Notes on a nanobody against the Pam3 baseplate plug protein gp18

A phenylalanine in a β-strand, flanked by serines, gives this site its character: a greasy aromatic patch in largely polar surroundings. It belongs to the gp18 domain-containing plug protein from the baseplate of cyanophage Pam3, and the binder is a nanobody. These effects come from structures predicted by computation and judged at the binding interface, not from measurements. Residues are numbered sequentially along each chain.

Target sequence: MLELSLEKLKAQSFSVSLDNQRCDIRLTQYSSFLYMDLTVDGRPVMQGVPCLNNNRMVRYAWLGFRGELFFSDLEGNSDPRWEGLGERYRLWYLSEEENVR
Starting nanobody: QVQLVESGGGLVQAGGSLRLSCAASRRTSSIDSVAWFRQAPGKEREFVAKIAFKVDMETYGDSVKGRFTISRDNAEYLVYLQMDSLKPEDTAVYYCAAKLSKDREYLPADLYYWGQGTQVTVSS

Folding the sequences together gives this model.
């Protein structure tokens, strides 16, 4: 399980290779929610998906993404907000091997 | 200890390009990431870009996404910031900063080591 280190910003974009998948991710705080865009190898997989603390970000990306992304709240059970990114709110990648049912 | 030296700053016309370099004075195996920040007179310091070494991850602030590219030399601790399509609002002192990793989780003493800065001036 790998942490994707975030900056404490209202908006940020990052590129990372995860199990030979080139992922471009944009996080944007809009109103009460942090939203994620995910592009894998140039193909959009998620656009404008709210980041919630209670579940995986990628629910059915079998066609475009292997593995899993999720947020954790180190101090409680709240949804991630930009003010706590990289500190209270961490983004994790779970590899395909670690994502065993 | 790590000393960081920025270079490549200067005066350039709007629409032009510059490449900044950040070099560590000594190699250290504990560098986790290198970031660029900038500060214009009378403004708060702004995050520009970061490259994380362990996960090979590049991060950009919104104001520079698509125009700036952060990269590193395979020959180790040289980090570059390629700045294209420069605008007058990019005028600032640019600082590189390094974060050393002791424990990647819950480190209370994760300190940036800062360079002295290099001036970038973009004229219209």

The phenylalanine is the target's Phe14. In the starting model, Met57 and Thr59 of the nanobody's second CDR loop (CDR2) pack against it, and Met57 also covers the target's Leu4 and Val16. Around this patch, binder Lys50 forms a salt bridge with target Glu7 and hydrogen-bonds to Ser5, while binder Glu58 forms one with target Arg22. Binder Glu58 and Tyr60 also pair backbone to backbone with target Ser15 and Ser13. The starting design is the first incumbent.

The first candidate carries D56K/T59H, two substitutions in CDR2. It shows a large predicted loss, and the incumbent stays. Asp56 makes only slight contact with the target's Ser15, Val16, Ser17 and Arg22, and Thr59 packs on Phe14. With both changed, the model no longer places the nanobody with confidence, so no new contacts can be read. Lysine would bring positive charge near Arg22, a plausible source of trouble, but the pair leaves each substitution's share unknown.

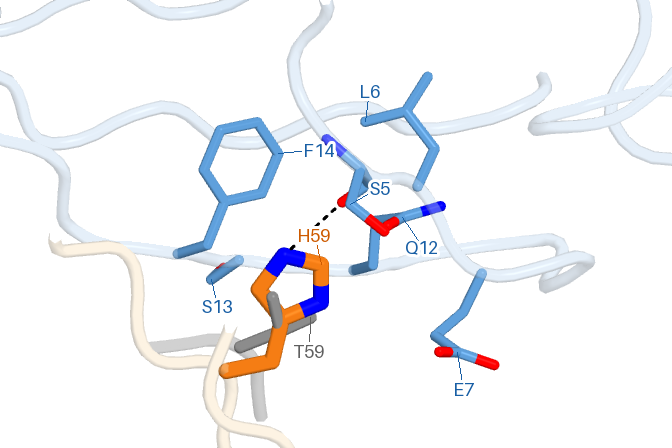
T59H in close-up, with the old side chain gray, the new one orange and target residues blue, including Phe14, Gln12 and Glu7. Throughout, dashed lines are the polar contacts of just the one model drawn; the text counts only contacts that most of the models share.

The second candidate is V55M/M57K, again in CDR2. It scores far below the incumbent, which is kept. Val55 packs on the target's Leu2, and Met57 on Leu4, Phe14 and Val16. The variant gives no trustworthy placement to compare. A charged lysine probably suits that nonpolar trio poorly, though the change at Val55 may also matter.

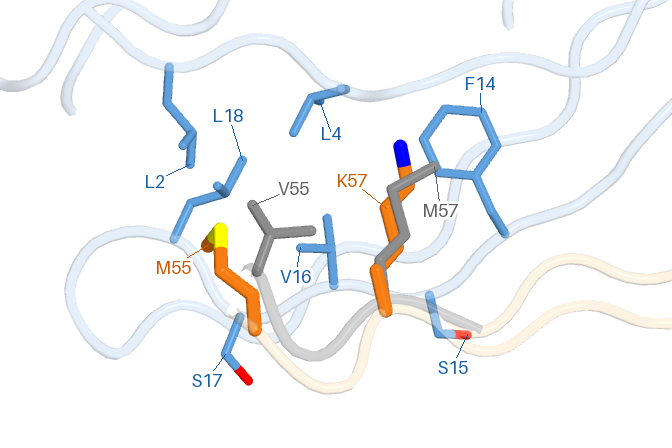
M57K and V55M, with the variant laid onto the earlier design's pose, near target Leu2, Leu4, Phe14 and Val16.

Next comes T59P alone. It is predicted to bind much worse, so the incumbent does not change. Thr59 had packed on target Phe14; with proline, the predicted complex loses its confident arrangement. Proline restricts the backbone, which may disturb this stretch of CDR2.

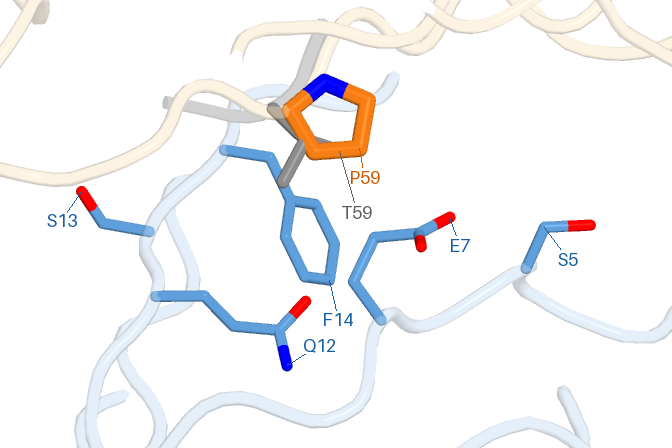
T59P in close-up, with target Ser5, Glu7, Gln12, Ser13 and Phe14.

T59L/R104T pairs a CDR2 substitution with one in CDR3. The candidate underperforms heavily in silico and is set aside. Yet Leu59 still packs on target Phe14 and adds Glu7 and Gln12, while Lys50 and Met57 gain packing on Ser5. Arg104 had only light contact with the target's Glu3 and Arg90, and Thr104 has none that lasts. These contacts do not explain so large a loss.

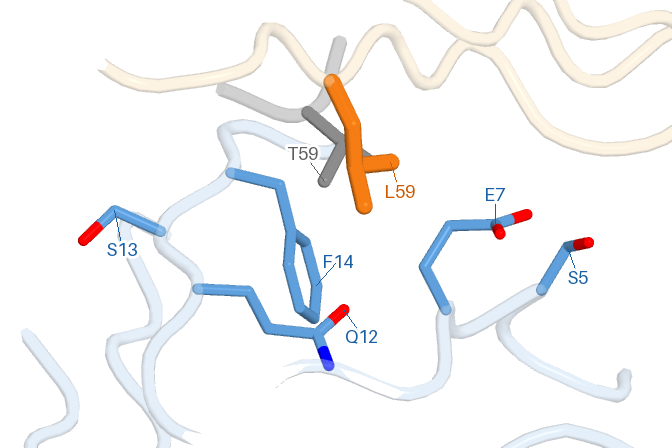
T59L in close-up, with target Ser5, Glu7, Gln12, Ser13 and Phe14.

E58F, in CDR2, is tested by itself. It scores level with the incumbent, which is retained. Glu58 had paired with target Ser15 through the backbone and formed a salt bridge with Arg22. Phe58 keeps the backbone pairing but loses the salt bridge, and Lys50 loses its hydrogen bond to the Ser5 side chain. The surviving backbone contact may be what holds this position steady.

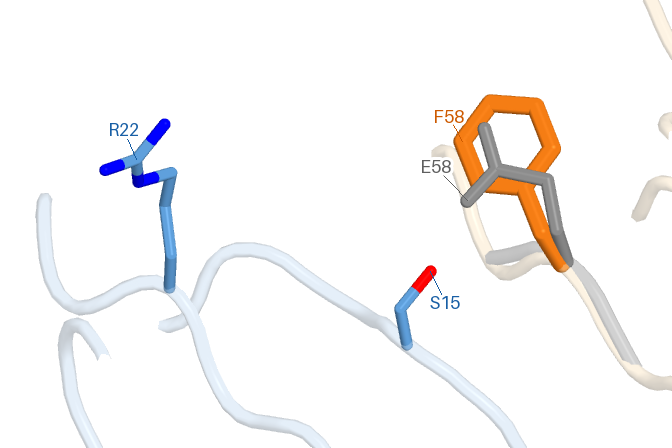
E58F in close-up, with target Ser15 and Arg22.

The pair M57V/T59Y changes both residues that touch Phe14. The result is a large predicted loss, and neither substitution is carried forward. Met57 had packed on target Leu4, Phe14 and Val16, and Thr59 on Phe14, but the new model offers no reliable view of their replacements. Valine is shorter than methionine and tyrosine much larger than threonine, so the fit around Phe14 may suffer; the pair cannot say which change costs more.

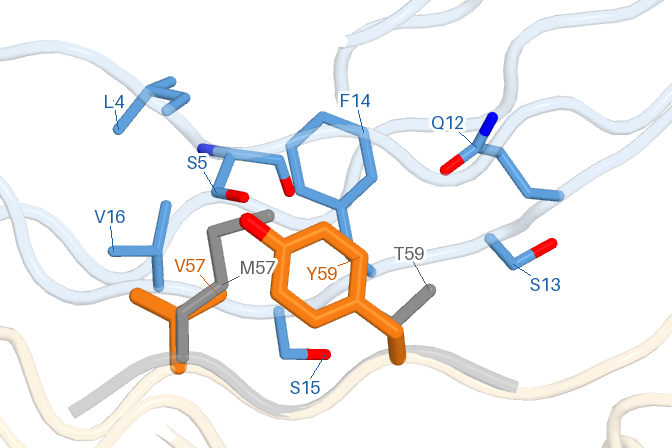
T59Y and M57V, with the variant laid onto the earlier design's pose, near target Leu4, Phe14 and Val16.

T59K returns to the threonine alone. Binding is predicted to be strongly impaired, and the incumbent remains. Where Thr59 packed on target Phe14, the lysine variant yields no dependable pose. A long, charged chain is probably a poor replacement for a small one beside this aromatic ring.

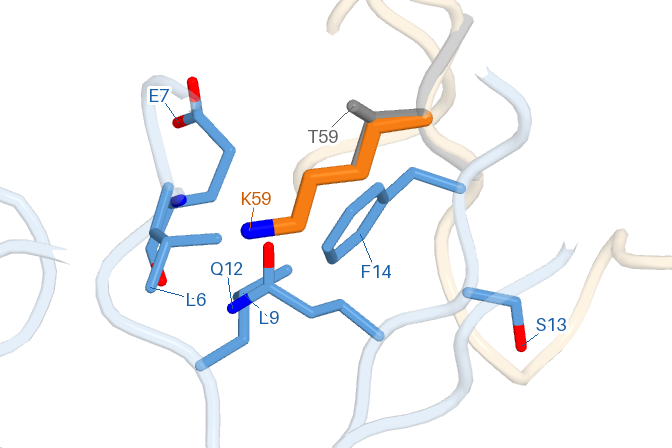
T59K, with the variant laid onto the earlier design's pose, near target Glu7, Leu9, Gln12 and Phe14.

M57L/Y112F combines a CDR2 substitution with one in CDR3. It falls far below the incumbent and is dropped. Met57 had covered target Leu4, Phe14 and Val16, while Tyr112 lay lightly against Glu7. Confidence in the placement is lost, so neither new side chain can be judged by its contacts. Leucine is itself nonpolar, so lost greasiness is not an obvious reason; its different shape may matter, but Y112F confounds the test.

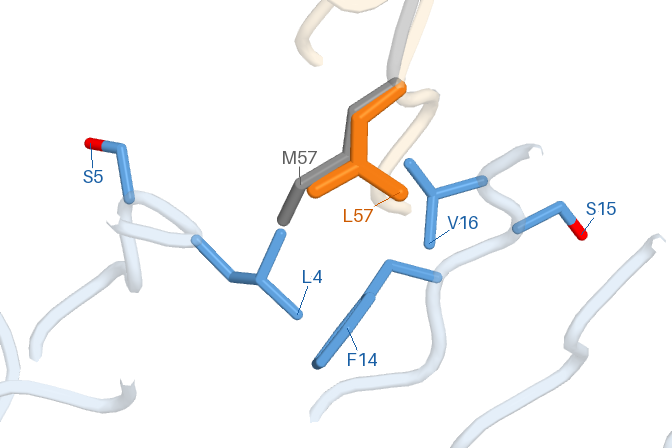
M57L, with the variant laid onto the earlier design's pose, near target Leu4, Ser5, Phe14 and Val16.

D56G/E58G strips two acidic side chains from CDR2. The candidate suffers a large predicted loss, leaving the incumbent in place. Asp56 had touched target Ser15, Val16, Ser17 and Arg22 only lightly; Glu58 had paired with Ser15's backbone and bridged to Arg22. No confident complex remains. Since E58F also gives up the Arg22 salt bridge at no predicted cost, that loss alone is a weak explanation; the flexibility of two glycines may contribute.

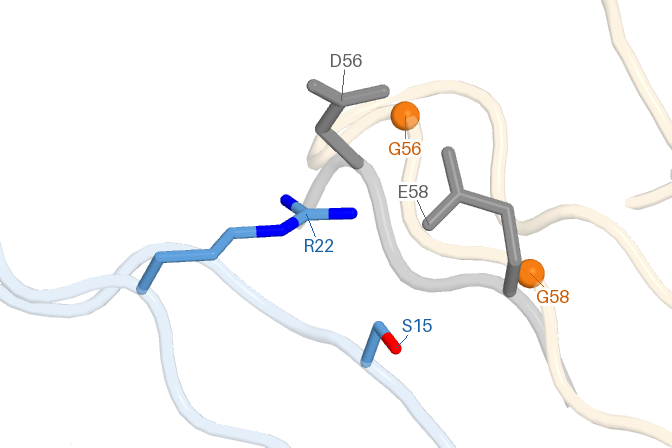
D56G and E58G, with the variant laid onto the earlier design's pose, near target Ser15 and Arg22.

T59N/Y106E joins CDR2 to CDR3 once more. It is predicted to bind far worse, and the incumbent stands. Thr59 had packed on target Phe14, whereas Tyr106 had no lasting contact to lose. The variant's pose is too uncertain to read. Asparagine lacks threonine's methyl group and may suit the aromatic neighbor less well, but the new charge at 106 is tested here only in company.

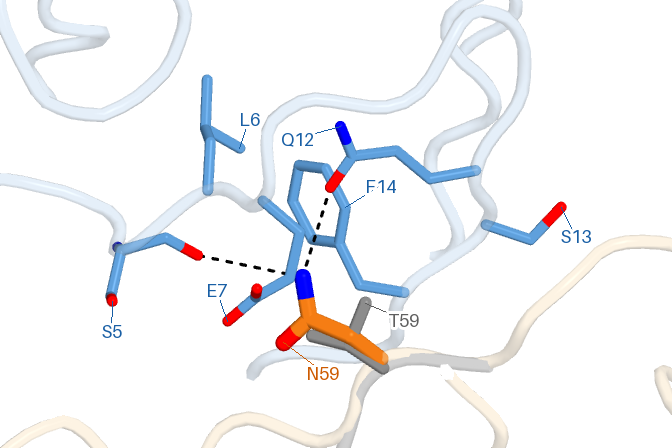
T59N in close-up, with target Ser5, Leu6, Glu7, Gln12, Ser13 and Phe14.

Y106N then changes that CDR3 position alone. The predicted effect is neutral, and the incumbent is kept. Neither Tyr106 nor Asn106 holds a steady contact with the target, which fits a position that tolerates a change in size and aromaticity.

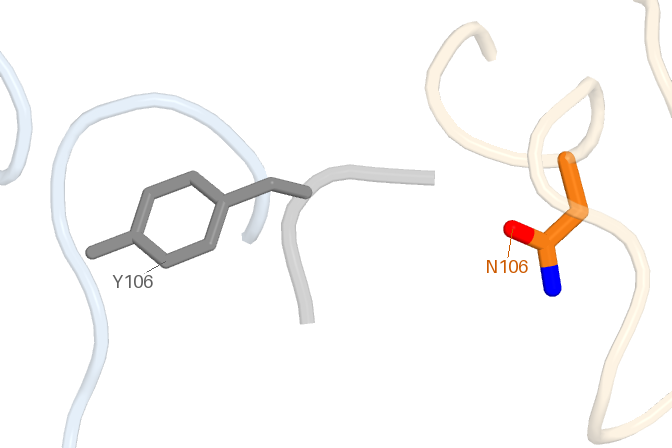
Y106N, with the old binder laid onto the new pose and no target residue close enough to be drawn.

V55I/D56E makes two conservative changes in CDR2. Together they leave the score essentially where it was, so the incumbent continues. Ile55 packs on target Leu2 as Val55 did, and Glu56 keeps the light contact of Asp56 with Ser15, Val16, Ser17 and Arg22. Keeping a nonpolar side chain at 55 and an acid at 56 probably accounts for the even result.

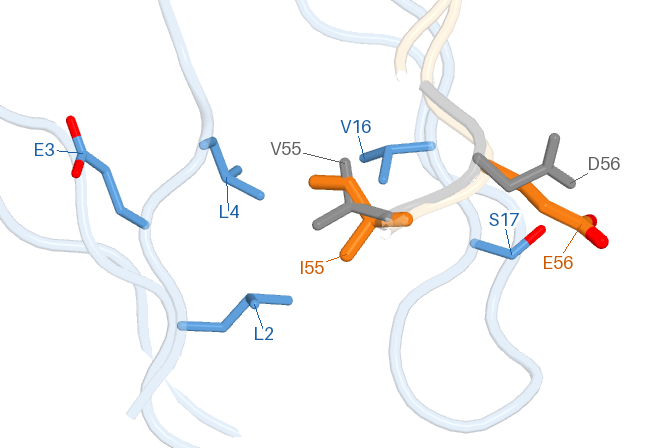
D56E and V55I in close-up, with target Leu2, Glu3, Leu4, Val16 and Ser17.

K54Y is a single substitution in CDR2. It outperforms the incumbent in silico and takes its place. Lys54 had no steady contact with the target. Tyr54 packs on Leu2 and Ser5, and its side chain hydrogen-bonds to the backbones of Glu3 and Ser5. An aromatic ring with a polar hydroxyl can serve both kinds of contact, which likely explains the gain.

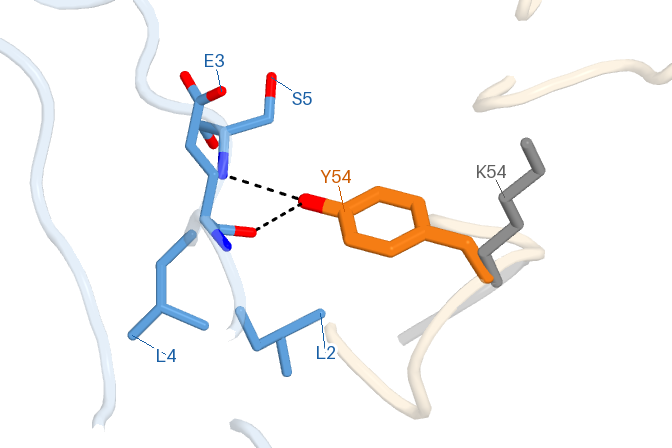
K54Y in close-up, with target Leu2, Glu3, Leu4 and Ser5.

D32K/L111Y is built on the Tyr54 design, with one change in CDR1 and one in CDR3. It scores above that design and becomes the new incumbent. Neither position shows a lasting target contact before or after. The contacts therefore do not explain the predicted gain, and the pair does not reveal which substitution brings it.

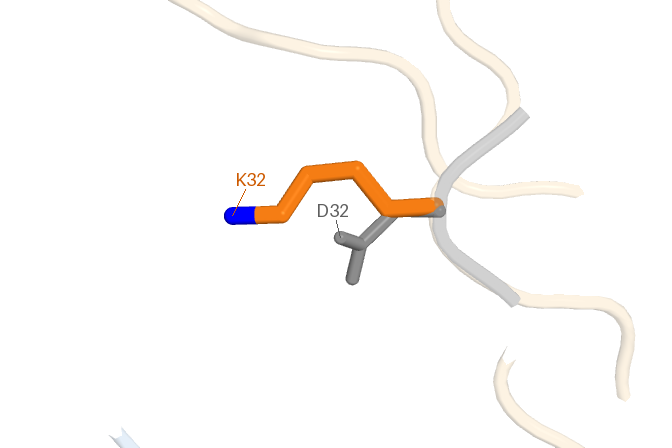
D32K in close-up, with no target residue close enough to be drawn.

V34M/Y112F again combines CDR1 with CDR3. The pair is predicted to improve binding, and both substitutions are carried forward. Position 34 has no steady target contact with either side chain. Tyr112 had been hydrogen-bonded to target Glu7, and Phe112, lacking the hydroxyl, loses that bond. Meanwhile Leu107 gains packing on Glu3 and Ser5, and its backbone hydrogen-bonds to Arg90. These new CDR3 contacts may outweigh the lost one, but neither substitution can be credited alone.

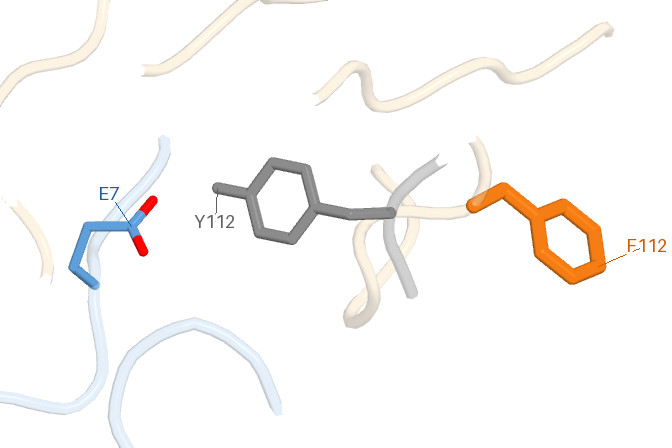
Y112F in close-up, with target Glu7.

E58T/E105Y is tried on this improved design. It scores below the incumbent, a plain loss, and is not kept. Thr58 retains the backbone pairing with target Ser15 but gives up the salt bridge with Arg22. Glu105's light touch on Trp92 becomes an equally light one on Arg90. Asp56 loses its backbone hydrogen bond to Arg22, and Leu107 its packing on Glu3 and Ser5. The combined losses fit the result without assigning it to either substitution.

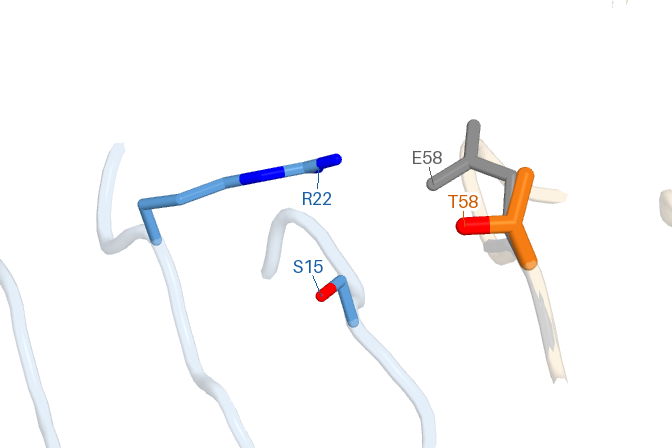
E58T in close-up, with target Ser15 and Arg22.

T59D comes next, alone. It carries a large predicted loss, and the incumbent survives. Thr59 had packed on target Phe14; with aspartate the model cannot settle on a confident pose. Aspartate is close to threonine in size, so its negative charge beside a nonpolar ring is the likelier problem.

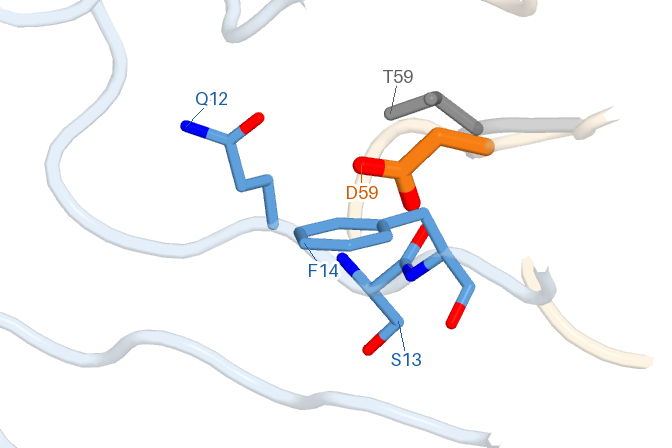
T59D, with the variant laid onto the earlier design's pose, near target Gln12, Ser13 and Phe14.

The overall best is the design carrying K54Y, D32K/L111Y and V34M/Y112F, with a large predicted gain over the start.

Final nanobody: QVQLVESGGGLVQAGGSLRLSCAASRRTSSIKSMAWFRQAPGKEREFVAKIAFYVDMETYGDSVKGRFTISRDNAEYLVYLQMDSLKPEDTAVYYCAAKLSKDREYLPADYFYWGQGTQVTVSS

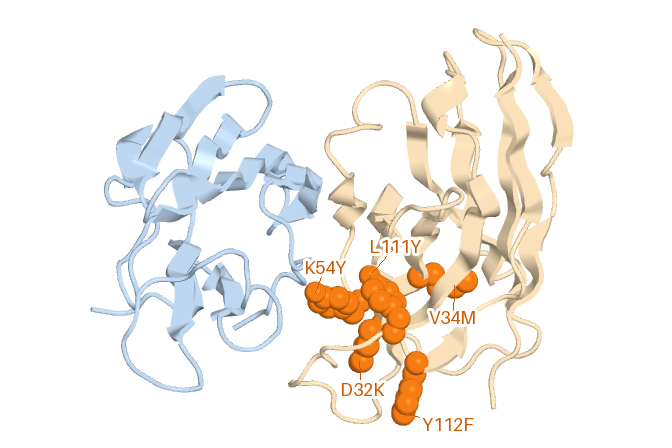
The whole final complex, with the target pale blue, the binder pale orange and the side chains that differ from the start shown as orange spheres.

What this target wants, as far as the predictions go, is a CDR2 that covers Phe14 and its neighbors closely. They favor threonine at 59: all seven replacements fare far worse, four of them as single changes, and even leucine, which keeps the Phe14 contact, does not rescue the score. Methionine at 57 also looks worth keeping over Leu4, Phe14 and Val16, though lysine, valine and leucine were each tested only alongside another change. Position 55 favors a modest nonpolar side chain against Leu2, and 54 a tyrosine that can both pack and hydrogen-bond.

Around that core, Lys50 matches Glu7, and acids at 56 and 58 face Arg22. An acid at 56 seems the safer choice, while 58 tolerates phenylalanine in the starting design, so its salt bridge looks helpful rather than essential. In CDR3, Leu107 reaches Glu3, Ser5 and Arg90, and Tyr111 in the final model packs on and hydrogen-bonds to Glu7. The predictions advise against disturbing Thr59, putting a charge at 57, or placing glycines at 56 and 58 together. The benefits of the paired changes at 32 and 111, and at 34 and 112, remain unassigned.